The target is the IIA component of a glucose-subfamily PTS system from Enterococcus.

Target sequence: MFHFFKKKNIEIYSPVKGEVIELAEVNDPVFSQKMMGEGFAVIPSDSIVYSPVAGTIKSIFPTNHAISIHSSHGLDVLLHVGIDTVTLKGKGLYPKVTVGQKVAIDDELLTMDVQYLKEQEKENTIIVVFPEVKDKSYSIFTGFKEPGEKVMAIQ

Starting nanobody, numbered sequentially along the chain: EVQLVESGGGVVQPGGSLRLSCAASGSISGINMVAWYRQAPGKQRELVALIFIGFGAGSADSVKGRFTISRVNAKDTVYLQMNSLRPEDTALYYCYMQQANREPANDYWGQGTLVTVSS

The two are predicted to dock like this:
């Protein structure tokens, strides 16, 4: 009889170069109080945002500030760009994907005009949440990450 | 100007249920988020439940598993199903809708509907 000491975890990767922080540190109660589920955030050092999972693009919000993905593991993922960025009406946020498109880890999802966001006094924090992960075990690996580095493991 | 009108509040015993409704007096295009807030006497207004349009819904831990927000897309009508009510749920409940396709974006608030949970 062979052994199984660990079931396969769902691995989630950093969508952007920057500092991975816990949701509690996000300056938005919807996310910091985990109303949309567990997850993490990244304070970005770069303007290119990549997919944190393999999956299919489920929706792109009309103002480009959020993208939802149905992951290949069956979890829905919300990637939210910035804080209060809905008020930009899509300016400064440029999707590289379309609804129904299949994406892999490190496929580009969108680019940010970081200077424009700064001029509009918007935090550009990238928020990744999983509405279905409220009662599951998971790990978050904080600190500086490159895109494609593991940030979260969901059991 | 478009107005949000809540209804369905009232007096109910602990463990009971109520369903709140929120209707807009006209069409609101480009809604990004709909939500219910509540304010108990002497407390600050707090977010209870929300829907990000096109993605999904969330709720505060204090009401998780008891309250469900829903929306009828074609009519801009939002509901809050409130089950297993407790005295601490007593509050004035407000409907909120965020319109994102204008500059500046608009926030729409209802006048509130009172929910009283008491034996």
């Amino acid at each position: 009889m062979f052994h199984f000491f660990k079931k396969k975890n769902i691995e989630i990767y950093s969508p952007v170069k920057g500092e991975v922080i816990e949701l509690a540190e996000v300056n938005d109660p919807v996310f910091s109080q985990k109303m949309m589920g567990e997850g993490f955030a990244v304070i970005p050092s770069d303007s290119i945002v990549y997919s944190p999972v393999a999956g299919t693009i489920k929706s792109i919000f009309p103002t480009n500030h959020a993208i939802s993905i149905h992951s290949s593991h069956g979890l829905d993922v919300l990637l939210h760009v910035g804080i209060d960025t809905v008020t930009l009406k899509g300016k400064g946020l440029y999707p590289k994907v379309t609804v129904g498109q299949k994406v892999a880890i490190d496929d580009e999802l969108l680019t940010m005009d970081v200077q424009y966001l700064k001029e509009q006094e918007k935090e550009n924090t990238i928020i990744v949440v999983f509405p279905e992960v409220k009662d599951k075990s998971y790990s978050i690996f904080t600190g500086f990450k490159e895109p494609g580095e593991k940030v979260m493991a969901i059991q | 100007e478009v107005q949000l009108v809540e209804s369905g509040g009232g007096v109910v015993q602990p463990g009971g249920s109520l369903r709140l409704s929120c209707a807009a007096s006209g069409s609101i295009s480009g809604i990004n988020m709909v939500a219910w807030y509540r304010q108990a006497p002497g407390k600050q207004r707090e977010l209870v439940a929300l829907i990000f349009i096109g993605f999904g819904a969330g709720s505060a831990d204090s009401v998780k598993g008891r309250f469900t927000i829903s929306r009828v897309n074609a009519k801009d009508t939002v509901y809050l199903q409130m089950n297993s009510l407790r005295p601490e749920d007593t509050a004035l409940y407000y409907c909120y809708m965020q319109q994102a396709n204008r500059e500046p974006a608009n926030d729409y608030w209802g006048q509130g509907t009172l929910v009283t949970v008491s034996s």

All structures and binding outcomes here come from computational prediction, with nothing measured in an assay.

Q: What does Phe55Asp, in the binder's CDR2, do to the starting design?

A: It makes a poorer predicted binder. Phe55 rests against the target's Met36, Phe61, Ser68, Leu78 and Pro131, whereas the aspartate variant cannot be placed reliably. A small, charged side chain probably suits this largely nonpolar patch badly. The starting design remains the parent sequence, on which the next trial builds.

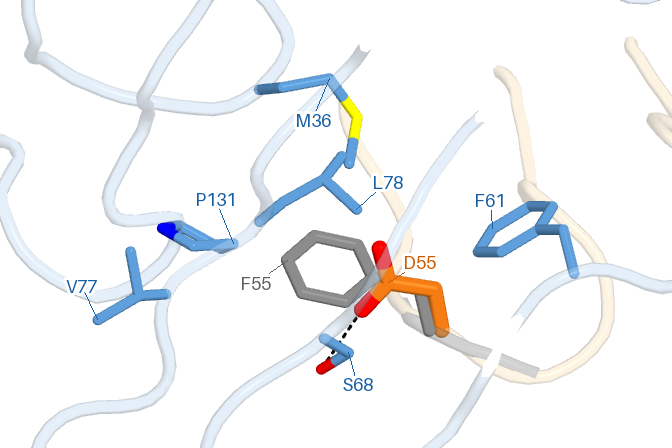
Phe55Asp, with the old side chain gray, the new one orange, and target Met36, Phe61, Ser68, Val77, Leu78 and Pro131 blue. Here and below, any dashes link polar atoms that lie close in one sampled model; a bond that most other predictions lack is treated as absent in the text.

Q: How does Gly56Ser, next along CDR2, fare?

A: This variant is a better predicted binder and becomes the parent sequence. Gly56 only grazes target Met36, while Ser56 sits against target Pro131, and binder Phe52 gains a contact with target Leu78. Serine may fill a small gap or steady the loop.

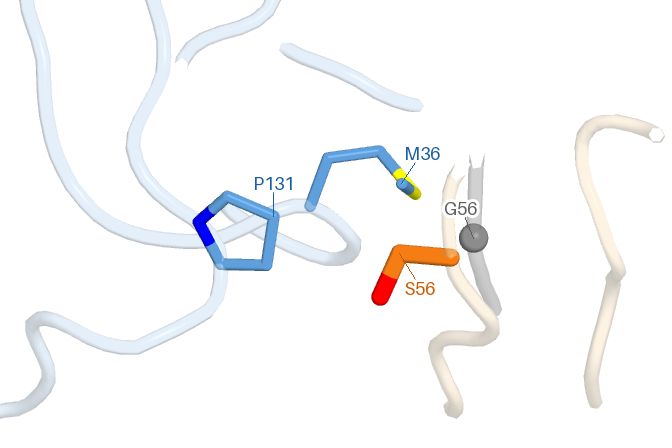
Gly56Ser with target Met36 and Pro131.

Q: What happens with Phe55Trp+Ala105Val, in CDR2 and CDR3?

A: The pair gives a poorer predicted binder and is dropped. In the parent sequence, Phe55 contacts target Asp76 and Val77 as well as its earlier partners, and Ala105 meets target Lys89. The variant's placement is uncertain, and this trial alone cannot separate the two mutations.

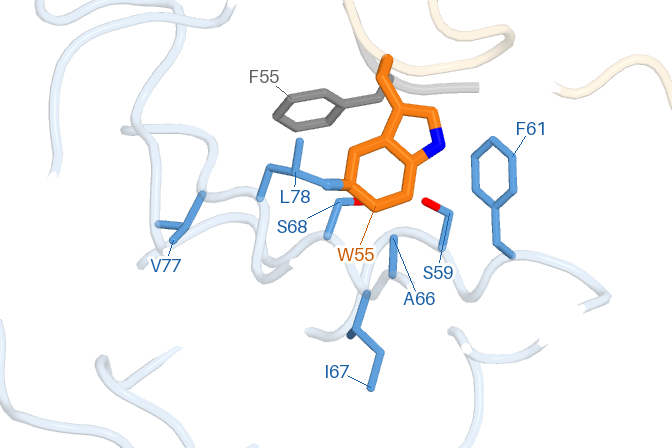
Phe55Trp with target Ser59, Phe61, Ala66, Ile67, Ser68, Val77 and Leu78.

Q: And Phe55Trp by itself?

A: It too is a poorer predicted binder, so Phe55 stays. Tryptophan alone is enough to leave the complex without a dependable arrangement. Although aromatic, its double ring may be too bulky for the space phenylalanine occupies.

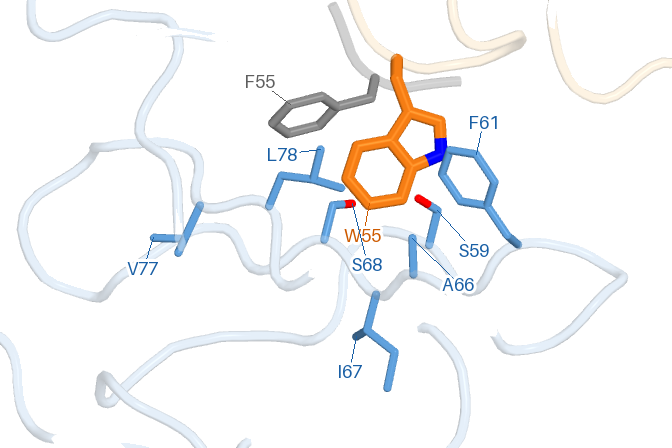
Phe55Trp alone, with target Ser59, Phe61, Ala66, Ile67, Ser68, Val77 and Leu78.

Q: What comes of Ala57Ser in CDR2?

A: Predicted binding is about the same, and the parent sequence stands. Ala57 has no consistent target partner, and serine merely brushes target Met35 and Met36, apparently finding little use for its hydroxyl.

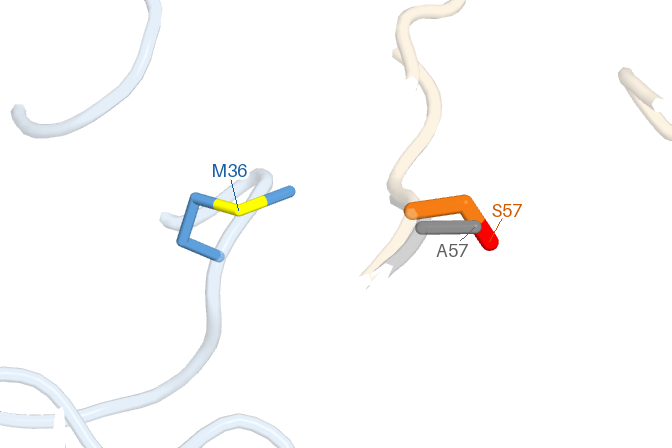
Ala57Ser with target Met36.

Q: How does Phe52Ile+Ala105Val, in CDR2 and CDR3, compare?

A: The result is a better predicted binder, and both mutations carry forward. Phe52 contacts target Val30, Phe31, Met36, Phe61 and Leu78, of which Ile52 keeps only Met36 and Phe61. Val105 meets target Lys89, as alanine does. Binder Asn32 loses a hydrogen bond to target His65, but binder Lys64 no longer lies near the like charge of target Lys134. Reduced repulsion may help, though neither mutation can be credited alone.

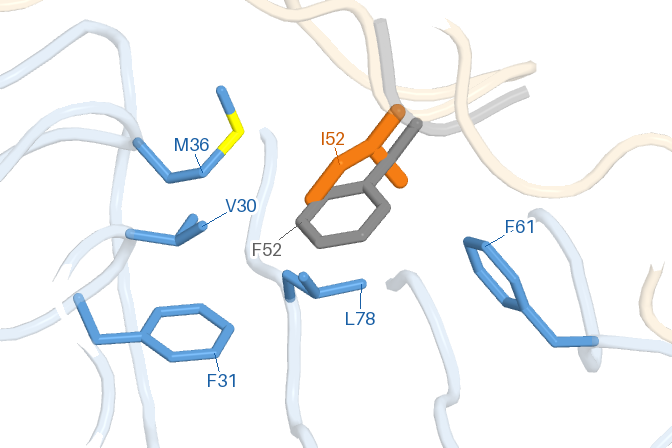
Phe52Ile with target Val30, Phe31, Met36, Phe61 and Leu78.

Q: What is the effect of Leu50Ile+Ser59Asn, both in CDR2?

A: The variant is a comparable predicted binder and is not adopted. Leu50 lies against target Val30, Met35 and Met36, while Ile50 retains only Val30. Binder residue 59 skims target Met35 either way. A similarly sized nonpolar residue seems tolerable at 50, at least in this pairing.

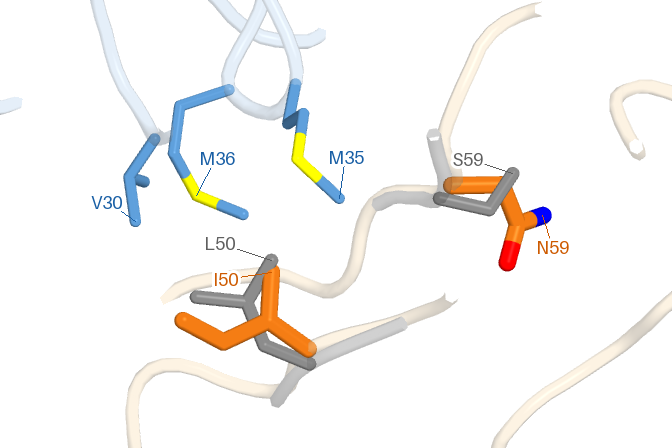
Leu50Ile+Ser59Asn with target Val30, Met35 and Met36.

Q: What does Asn101Ser do in CDR3?

A: It yields a better predicted binder, the new parent sequence. Asn101 lightly touches target Thr63 and Lys89, and Ser101 just reaches target Pro62. The larger changes involve its neighbours: binder Arg102 gains hydrogen bonds to the target's Pro62 backbone and Asn64, and binder Glu103 forms a salt bridge with target Lys89. The shorter side chain may let the loop settle into these polar interactions.

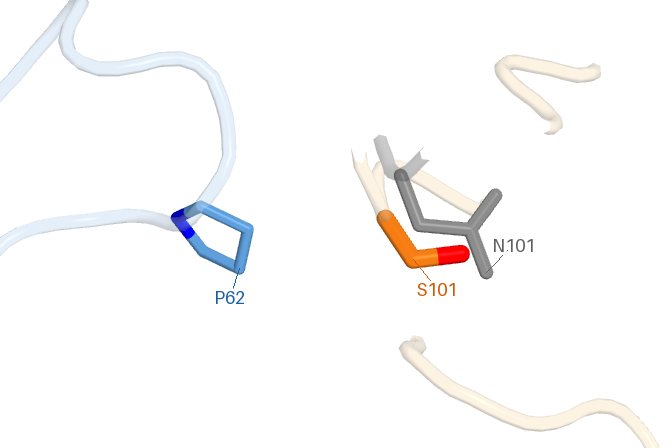
Asn101Ser with target Pro62.

Q: How does Asn32His+Ser56Ile, spanning CDR1 and CDR2, turn out?

A: A much poorer predicted binder results, and neither mutation is kept. Asn32 rests on target Phe61 and Ser56 on target Pro131, but the variant has no reliable position on the target. Both replacements are larger, so crowding at either site is plausible.

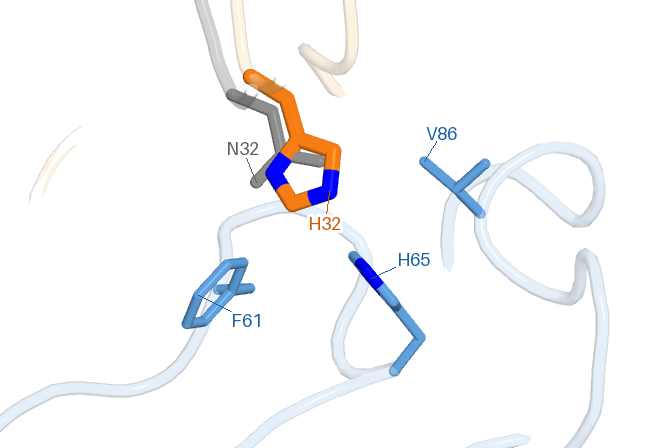
Asn32His with target Phe61, His65 and Val86.

Q: What about Leu50Asp in CDR2?

A: This is a far poorer predicted binder, so leucine stays. Its contacts with target Val30, Met35 and Met36 give way to an uncertain complex. Burying a carboxylate among these nonpolar side chains is probably costly, a penalty isoleucine would not pay.

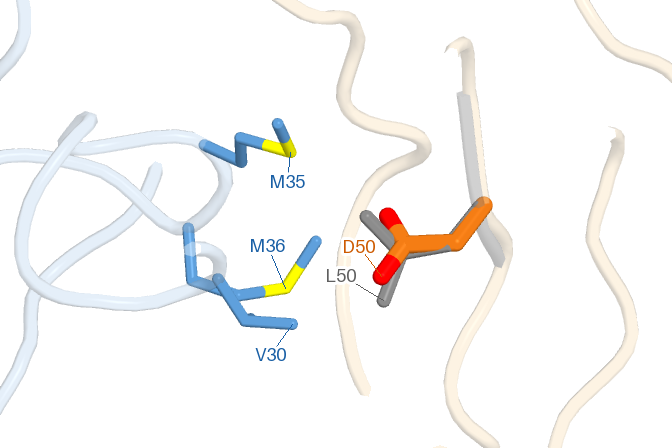
Leu50Asp laid onto the parent sequence's pose, with target Val30, Met35 and Met36.

Q: Where does Asn32Arg, in CDR1, lead?

A: To a poorer predicted binder, leaving the parent sequence unchanged. Arginine keeps asparagine's contact with target Phe61 and adds target Pro62. The contacts do not explain the decline, though the added length or charge may be unwelcome.

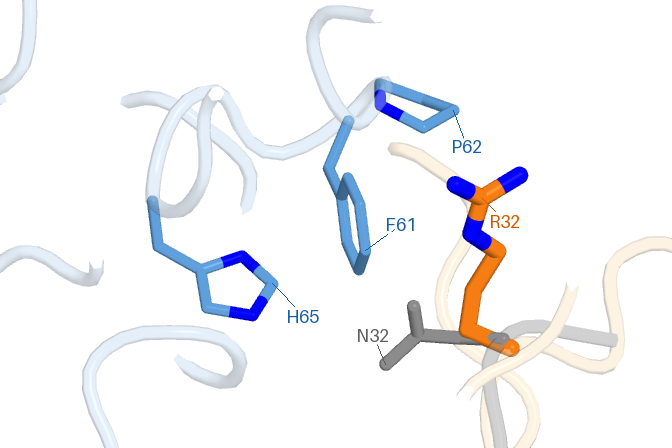
Asn32Arg with target Phe61, Pro62 and His65.

Q: How does the design respond to Ser59Phe in CDR2?

A: It becomes a much poorer predicted binder, and the mutation is discarded. Either side chain only grazes target Met35. Elsewhere, however, binder Leu50 loses target Met36, and binder Phe55 loses target Asp76 and Val77. The bulky ring may shift CDR2 while adding no useful contact itself.

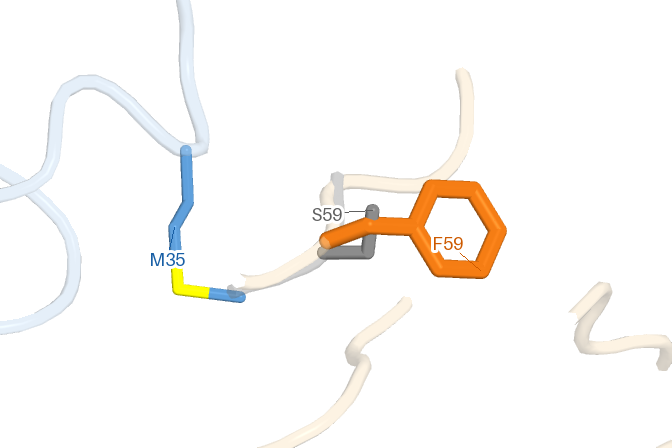
Ser59Phe with target Met35.

Q: What follows from Leu50Trp+Ile52His, both in CDR2?

A: Together they make a far poorer predicted binder and are set aside. Leu50 and Ile52 between them cover target Val30, Met35, Met36 and Phe61, while their replacements cannot be located with confidence. Tryptophan's bulk, histidine's polarity or both could spoil this hydrophobic fit.

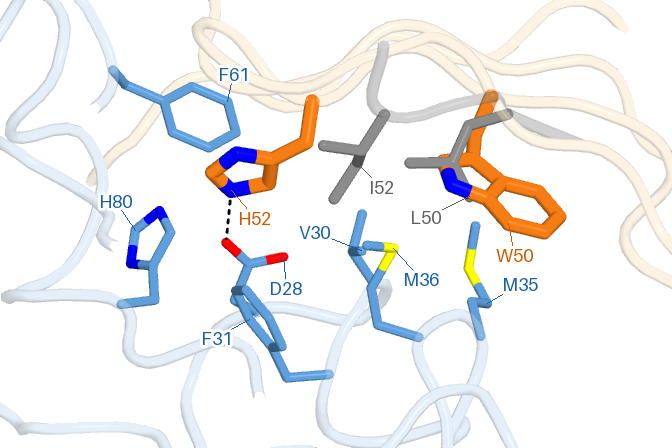
Leu50Trp+Ile52His with target Asp28, Val30, Phe31, Met35, Met36, Phe61 and His80.

Q: What does the CDR2 pair Ile53Glu+Gly58Tyr do?

A: The parent sequence stays, as this is a much poorer predicted binder. Ile53 has only slight contact with target Phe61, and Gly58 with target Met35 and Met36. No trustworthy complex emerges after mutation, perhaps because of the new charge near a nonpolar surface or a lack of room for tyrosine.

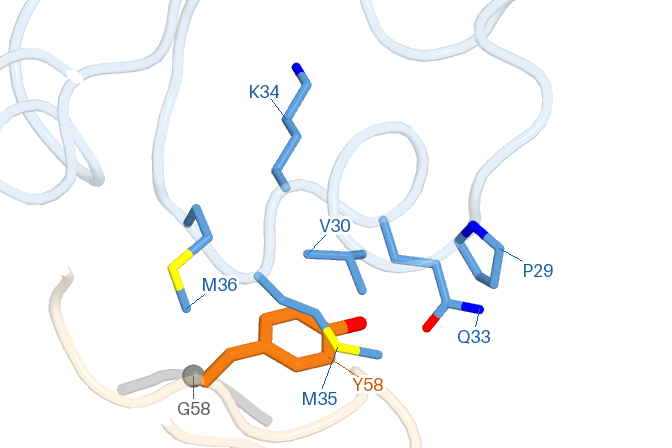
Gly58Tyr laid onto the parent sequence's pose, with target Pro29, Val30, Gln33, Lys34, Met35 and Met36.

Q: How does Ala57Ser+Pro104Ser, in CDR2 and CDR3, fare?

A: The combination is a better predicted binder, and both mutations are kept. Residue 57 still brushes target Met35 and Met36, but no longer Lys134. Pro104 has no steady partner, while Ser104 just reaches target Lys89. Binder Asn32 loses target Phe61, and binder Glu103 loses its salt bridge, so the contacts leave the gain unexplained. Replacing proline may relax CDR3, but that mutation is not tested alone.

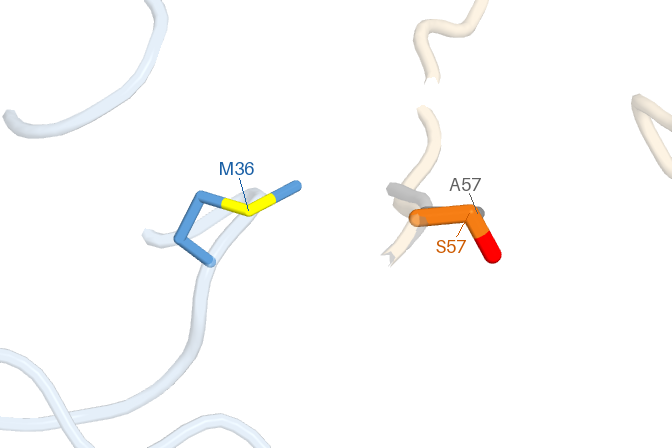
Ala57Ser with target Met36.

The best design overall carries Phe52Ile+Gly56Ser+Ala57Ser+Asn101Ser+Pro104Ser+Ala105Val. It is a far better predicted binder than the starting nanobody, with a confidently modelled interface.

Final sequence: EVQLVESGGGVVQPGGSLRLSCAASGSISGINMVAWYRQAPGKQRELVALIIIGFSSGSADSVKGRFTISRVNAKDTVYLQMNSLRPEDTALYYCYMQQASRESVNDYWGQGTLVTVSS

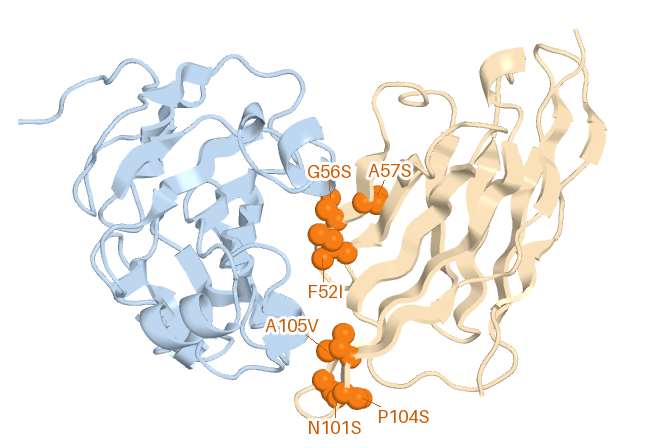
The final complex, with the target pale blue, the binder pale orange and side chains that differ from the start as orange spheres.

Against this target, the predictions favor a closely fitted hydrophobic surface built around CDR2. The binder's framework Leu47, together with Leu50 and Ile52, supplies medium-sized aliphatic side chains for target Val30, Met35, Met36 and Phe61. At binder position 55, phenylalanine is preferred to aspartate or tryptophan against target Met36, Ser68, Asp76, Val77, Leu78 and Pro131. Beside it, serine is favored over glycine at 56.

In CDR3, the predictions favor a small serine at 101, with Arg102 hydrogen bonding to the target's Pro62 backbone and Asn64. Binder Gln98 rests on target Val86, and the nonpolar Val105 ends up against target Val86 and Thr87.

They disfavor negative charge at binder positions 50 and 55, arginine at 32, and added aromatic bulk at 55 or 59. Larger residues at 50, 56 and 58, and polar ones at 52 and 53, also warrant caution, although that evidence comes only from paired mutations.